# Designing an antibody Fv against a fungal homeodomain-like protein

The target is a homeodomain-like protein from Blyttiomyces helicus, and the sequence here may be just one domain of it. The site is a largely helical surface with adjoining loops, mixing hydrophobic, polar and charged side chains.

Target sequence: MAIPEDTPLYDVLAPAEVQTCSALRIQPELYLHIKERVLSEVPKSRFKKVDTKKWFRIDVNKVGVLYDWFRFLGWIPSDDEWTLP

Starting antibody Fv: VH: EVQLLESGGGLVQPGGSLRLSCAASGITIDEIKGIYWVRQAPGKGLEWIGSILNFLGPTTYYADSAKGRFTISRDNSKNTLYLQMNSLRAEDTAVYYCARGGYSDGIIIALWGQGTLVTVSS VL: DIQMTQSPSSLSASVGDRVTITCQASESVSYRYLAWYQQKPGKAPKLLIYRASTLESGVPSRFSGSGSGTDFTLTISSLQPEDFATYYCQQYQDPTSGPLTFGGGTKVEIK

This is the structural model for those sequences.
Amino acid sequence: MAIPEDTPLYDVLAPAEVQTCSALRIQPELYLHIKERVLSEVPKSRFKKVDTKKWFRIDVNKVGVLYDWFRFLGWIPSDDEWTLP
Amino acid sequence: EVQLLESGGGLVQPGGSLRLSCAASGITIDEIKGIYWVRQAPGKGLEWIGSILNFLGPTTYYADSAKGRFTISRDNSKNTLYLQMNSLRAEDTAVYYCARGGYSDGIIIALWGQGTLVTVSS
Amino acid sequence: DIQMTQSPSSLSASVGDRVTITCQASESVSYRYLAWYQQKPGKAPKLLIYRASTLESGVPSRFSGSGSGTDFTLTISSLQPEDFATYYCQQYQDPTSGPLTFGGGTKVEIK
């Protein structure tokens, strides 16, 4: 499903993020909400994919794919890379 | 073991077209998370020109210098990535490298091919 | 776009010297997304360091990287004849939004 260029917050997404939103059939606003919530947690605590599925009231499979996407990009550290205050 | 080999470079006139190949061996290109095209004009530095990332299917990205003129594609049956270059200009003269991301992170450019020279000259 | 400025553009040094190369980003770059490459004449670049300070497998321990924010450094603690090369920094903070940007390079010449 293509995301129209006039969709709110379209201009703040990288092309790959637009493609991921299209593939998962989620609006950019929801994607950014999930992104901000998940990535803001990285410096605060360790978490796993299953934890992130509990943080949102949407299809847990879509949240799981977004977790894998952020891991693929290296935005969520691997188990070896976690540094916490 | 895992290797990337570029080919298809040569001399071409301004406005012409050229198709570069990047043949992978030791790995299937479907298994590579990211493959990058980076060029280097003679005596100059490195410039990223485009990528293909393999998450939920292959997706391509281009530098502003390449958008609308260059197209990245792949042929899984030949285990080969292509860079189609159209409307070539003198400033496109460079050695063109294909390179792949690292295994765990996917985004670190860890393995480079040997490069193929493209010369755009009248 | 995040621009990377390397200093110096070239240098000459003797075997055994300590060499320091700097890379300054136009915006803050997480140390996790900063790499250094070595390129010898006529050869493809070779990854030396990623995540600002982690050595790639097979890279001699005389190479080290440091830095955070906008300022990053590659150090060769005791220059060897095989270190004659050009060195590039690269940021890869968001490979999906490009551009992935490289520094202009630092050419190291052995006296």

All structures and binding outcomes described here are computed, and none is measured. Binder residues carry H: for the heavy chain or L: for the light chain and are numbered sequentially along each, while target residues have no prefix. Each design is made from, and compared with, the best one so far, called the template.

1. What happens when H:I107V, L:Y33R and L:P99L are made together? The design ranks about the same, so the template stays. In CDR-H3, the shorter valine only grazes L73, where isoleucine packed. In CDR-L1, arginine preserves tyrosine's packing and backbone hydrogen bond with G74 but loses W75. Neither residue at L:99 engages the target steadily. Elsewhere, H:L56 picks up A23 and L:P95 picks up L73, while L:R32 leaves P77, so gains and losses may cancel.

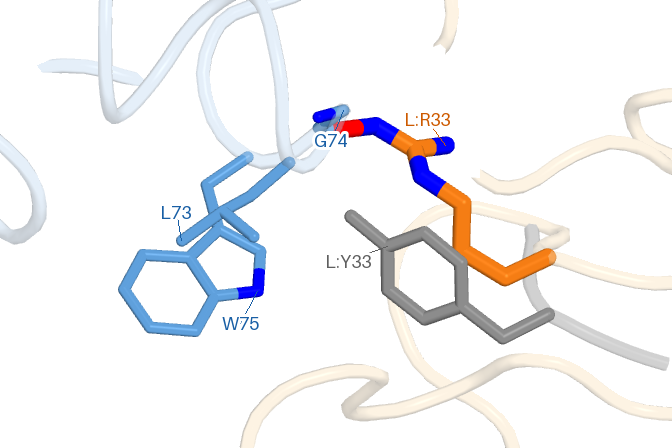
L:Y33R beside L73, G74 and W75, with the old side chain in gray, the new one in orange and target residues in blue. Each close-up shows one of several predicted models, with close polar atoms joined by dashes; the discussion ignores those that don't recur across predictions.

2. How does H:F55I in CDR-H2 fare? It ranks worse. The template's phenylalanine lies against V65, D68, W69 and F72, and with isoleucine the complex cannot be modelled reliably. Both side chains are hydrophobic, so the likely difference is shape: a broad, flat ring can cover this aromatic helical face in a way that a short, branched chain cannot.

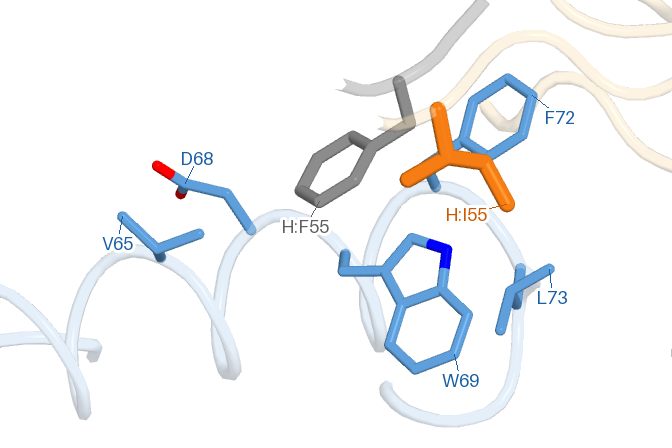
H:F55I with V65, D68, W69, F72 and L73.

3. What does H:K33Y do in CDR-H1? The result ranks worse, and the binder has no dependable placement. In the template, lysine rests on F72, a reminder that its long hydrocarbon stem can serve as a packing surface. Tyrosine might seem a natural partner for F72, but its rigid ring may not fit the same space.

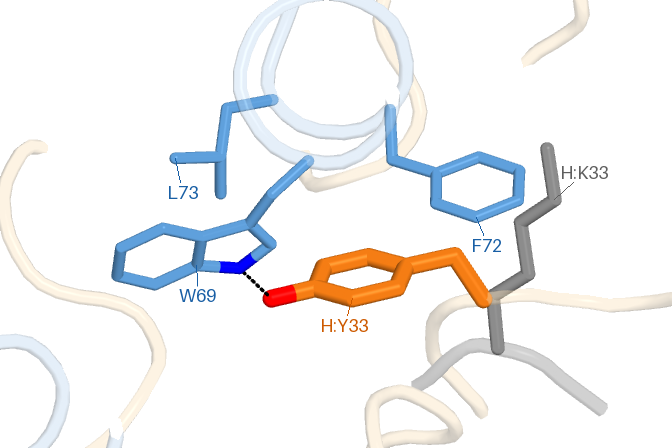
H:K33Y near W69, F72 and L73.

4. Where does the combination of H:T59L, L:Y33R and L:R51L land? It ranks roughly level with the template and is not kept. Leucine at H:59 in CDR-H2 retains Q19 and extends to A16 and W69. L:R33 hydrogen-bonds to the backbone of L73 as well as G74, but again gives up W75. In CDR-L2, L:L51 still touches E81 but cannot form arginine's salt bridge. H:L56 also gains A23, and L:R32 loses P77. The added contacts plausibly offset the missing charge pair.

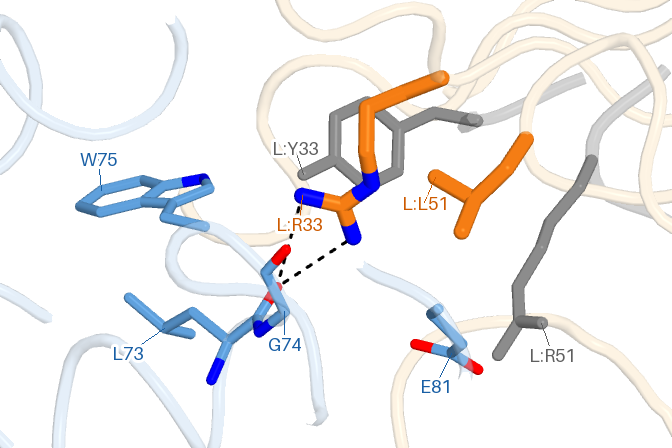
L:Y33R and L:R51L with L73, G74, W75 and E81.

5. What comes of H:I107E, L:R32S and L:T96S? This design ranks worse, with no trustworthy model of the complex. In the template, H:I107 meets L73, L:R32 meets P77, and L:T96 in CDR-L3 sits against A16 and L73. Glutamate would bring a charge to a hydrophobic contact, and the serines offer less packing surface. Any of these could be responsible.

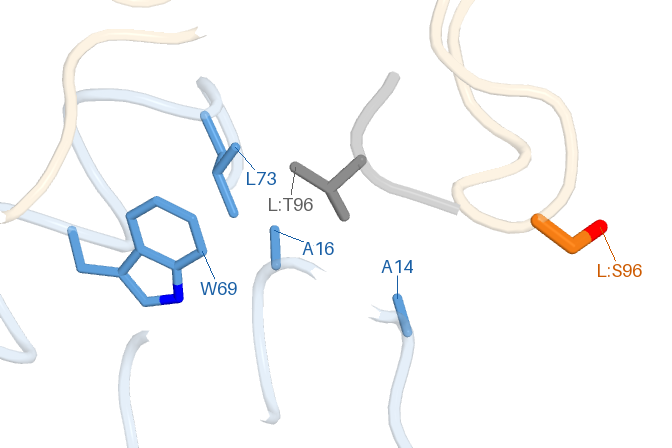
L:T96S overlaid on the template's pose, with A14, A16, W69 and L73.

6. How does H:K33Y behave alongside L:R32Y and L:D94E? The trio ranks worse, and its binding geometry is uncertain. The tyrosines replace flexible, positive side chains that lie on F72 and P77, while glutamate lengthens a residue that only brushes A14. H:K33Y is unfavorable alone and could account for the drop, so little can be concluded about the other substitutions.

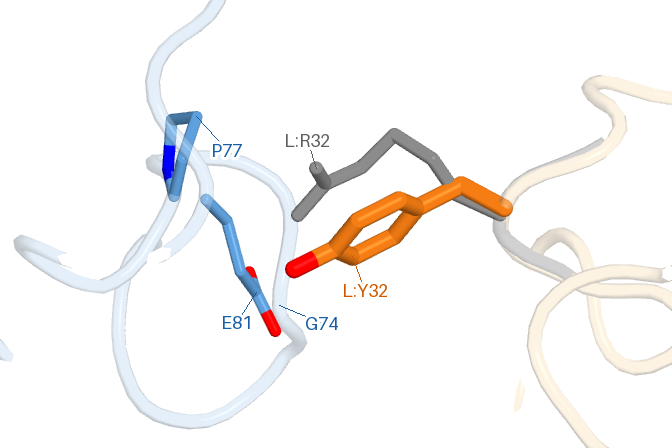
L:R32Y overlaid on the template's pose, with G74, P77 and E81.

7. What is the effect of H:F55I with H:T59P and L:T96R? Together they rank worse and yield no convincing arrangement on the target. H:F55I is already costly by itself. In addition, proline restricts the backbone where threonine met Q19, and arginine puts a long, charged chain where a compact one met A16 and L73. Both might add to the cost, though neither is tested alone.

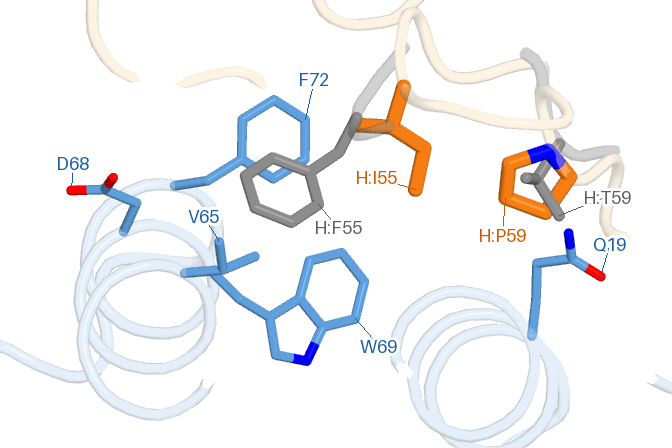
H:F55I and H:T59P overlaid on the template's pose, with Q19, V65, D68, W69 and F72.

8. What about H:K33L on its own? It ranks worse, leaving the binder's position unresolved. If the contact with F72 needed only a hydrophobic partner, leucine would be a reasonable stand-in. With both leucine and tyrosine falling short, lysine's reach, flexibility or charge seems to matter, though the contacts do not say which.

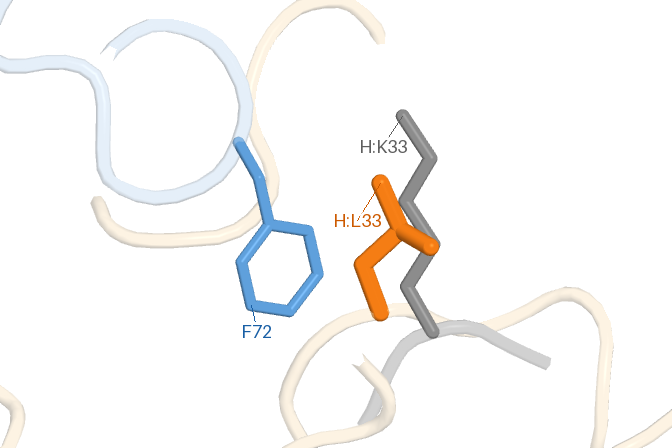
H:K33L beside F72.

9. How does L:R51L do as a single substitution? This one ranks worse and gives no reliable complex. Leucine removes the positive charge that pairs with E81, which is the probable cause. Design 4 carries the same substitution without a net penalty, so the salt bridge looks useful but replaceable, with the other substitutions there presumably compensating.

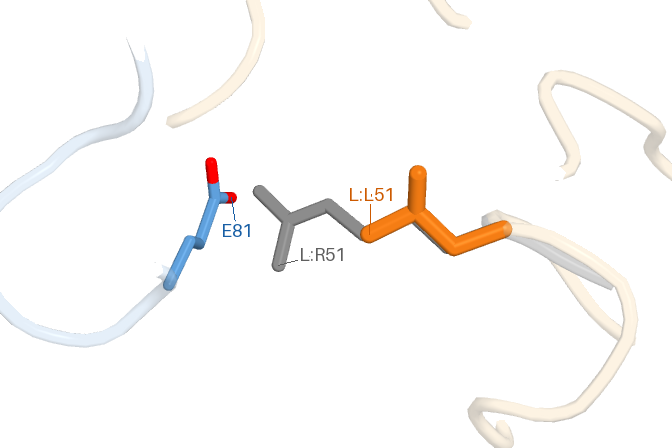
L:R51L overlaid on the template's pose, with E81.

10. What does H:L53V change in CDR-H2? The ranking is essentially unchanged, and the starting design remains the template. Valine packs against F72 as leucine does. In CDR-L3, L:D94 gains A14, L:P95 gains L73, and L:S97 hydrogen-bonds to the A16 backbone, while L:R32 and L:R51 lose their packing with P77 and E81, respectively. The position appears to tolerate a slightly smaller aliphatic side chain.

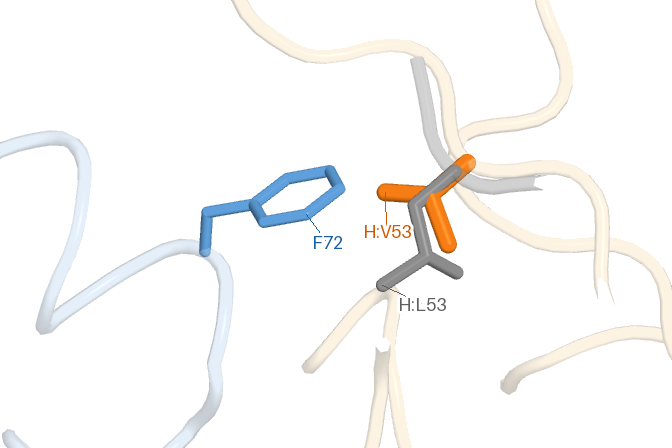
H:L53V beside F72.

11. What follows from H:L56T in the same loop? The design ranks better and becomes the template. Leucine lay against L24 and V65, whereas threonine settles against T20 and A23, hydrogen-bonds to T20 and makes a backbone hydrogen bond with Q19. With both a hydroxyl and a methyl group, it likely suits this partly polar helix. The neighbors adjust too: H:T59 trades Q19 for P15 and A16, H:F55 leaves V65, framework residue H:Y61 leaves P15, and L:P95 gains L73.

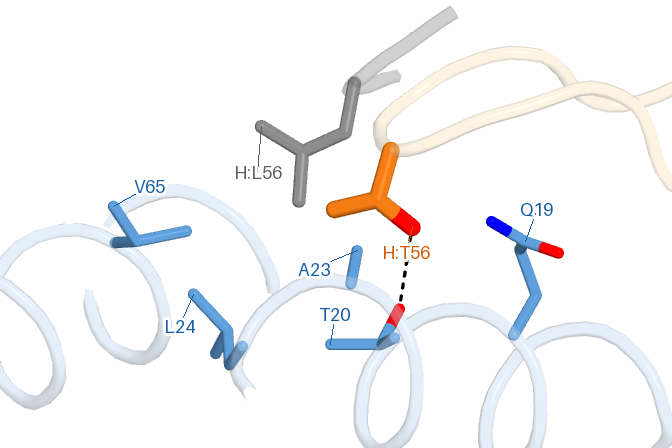
H:L56T with Q19, T20, A23, L24 and V65.

12. How do H:L53W, H:T56Y and H:T59I work together? They rank worse than the new template, and no clear binding mode emerges. All three enlarge CDR-H2 side chains, at the contacts with F72, with T20 and A23, and with P15 and A16, respectively. Crowding is a reasonable guess, and tyrosine's distant hydroxyl is unlikely to reproduce threonine's bond to T20, but the effects cannot be separated.

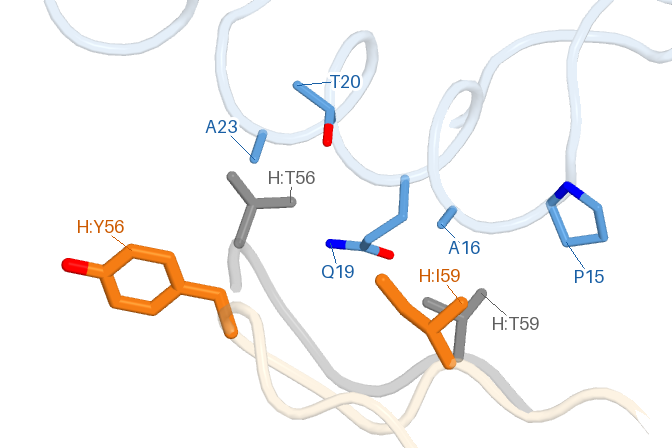
H:T56Y and H:T59I overlaid on the template's pose, with P15, A16, Q19, T20 and A23.

13. Where do H:F55M, H:T59F and L:R51L leave the design? It ranks far worse, with no credible placement. Methionine removes the ring that covers D68, W69 and F72, and phenylalanine adds bulk beside P15 and A16. In this template, L:R51 hydrogen-bonds to S78 and forms salt bridges with D80 and E81, none of which leucine can do. Disturbing the aromatic and acidic patches together may explain the size of the fall.

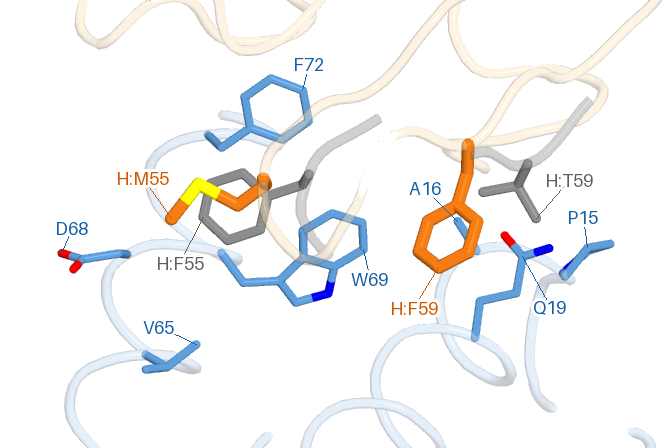
H:F55M and H:T59F with P15, A16, Q19, D68, W69 and F72.

14. What does H:G34A do in CDR-H1? It ranks far better and is carried forward. Glycine has no steady contact with the target, and alanine only skims F72. H:T59 regains Q19, while H:I107 loses L73. These small shifts do not explain so large a gain. Alanine may steady the loop next to H:K33 by limiting backbone freedom, but that is conjecture.

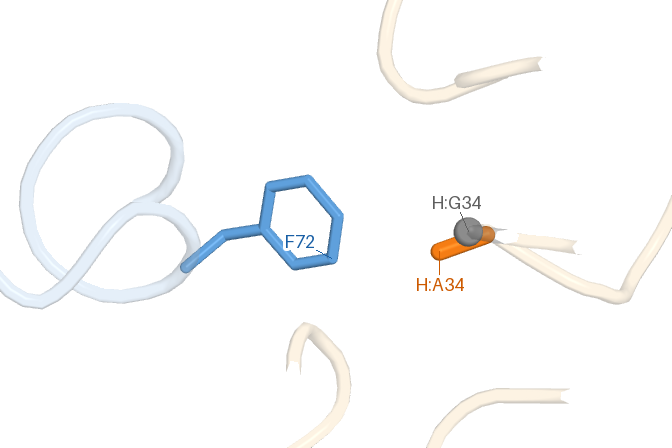
H:G34A beside F72.

15. What results from H:S104D, L:Y33F and L:Y92Q? The design ranks better, and all three are kept. In CDR-H3, aspartate comes just within reach of R71 and F72, where serine had no lasting contact. L:F33 gives up the template tyrosine's hydrogen bond to the L73 backbone, keeps G74 and adds W75. L:92 has no steady target contact before or after. Elsewhere, H:G106 forms a backbone-to-backbone hydrogen bond with F72, and L:Y31 and L:R32 pack against E81, while H:I107 leaves F72 and L:R32 leaves G74. The loops may fit more closely overall, but no single substitution can take the credit.

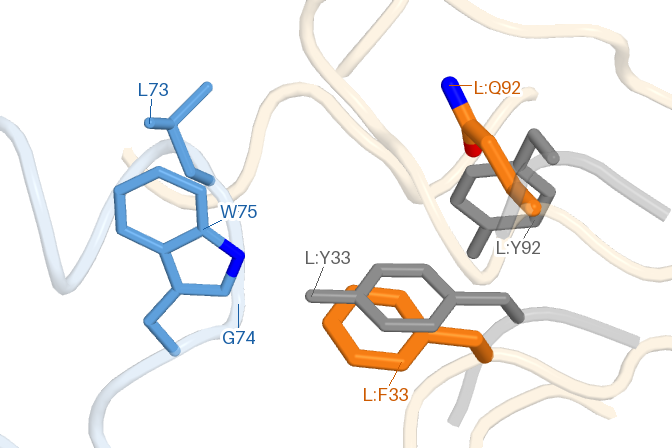
L:Y33F and L:Y92Q with L73, G74 and W75.

The best design overall is design 15, which carries H:G34A, H:L56T, H:S104D, L:Y33F and L:Y92Q. It ranks far better than the start, and its interface is predicted with confidence.

Final sequence: VH: EVQLLESGGGLVQPGGSLRLSCAASGITIDEIKAIYWVRQAPGKGLEWIGSILNFTGPTTYYADSAKGRFTISRDNSKNTLYLQMNSLRAEDTAVYYCARGGYDDGIIIALWGQGTLVTVSS VL: DIQMTQSPSSLSASVGDRVTITCQASESVSYRFLAWYQQKPGKAPKLLIYRASTLESGVPSRFSGSGSGTDFTLTISSLQPEDFATYYCQQQQDPTSGPLTFGGGTKVEIK

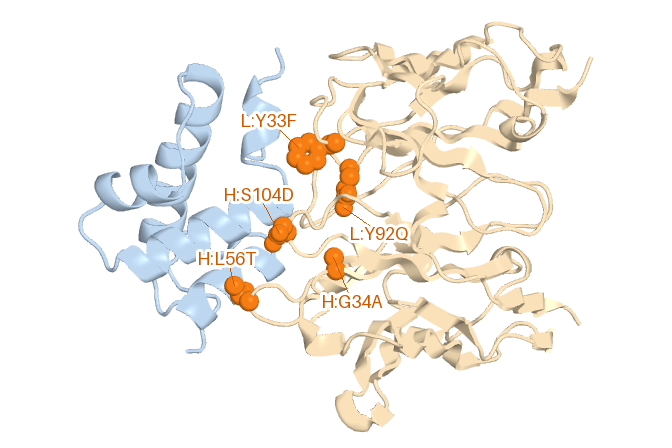
The whole final complex, with the target in pale blue, the binder in pale orange and side chains that differ from the start as orange spheres.

So what does this target want from a binder? The predictions favor close packing around W69 and F72, with an aromatic ring at H:55, lysine at H:33 and alanine rather than glycine at H:34. Along the helix from P15 to A23, they favor compact threonine at H:56, where it can both pack and hydrogen-bond, supported by threonine at H:59. The stretch from L73 to W75 is covered by uncharged side chains: H:I107, L:F33, L:P95 and L:T96.

Around that core, the modelled interface pairs opposite charges. L:R51 meets D80 and E81, L:R32 also meets E81, and H:D105 meets R71. The predictions argue against giving up the ring at H:55, putting leucine or tyrosine at H:33, or removing the charge at L:51 without compensation. More tentatively, since the evidence comes from combined substitutions, they also disfavor enlarging several CDR-H2 side chains at once and placing charges at H:107 or L:96, next to L73.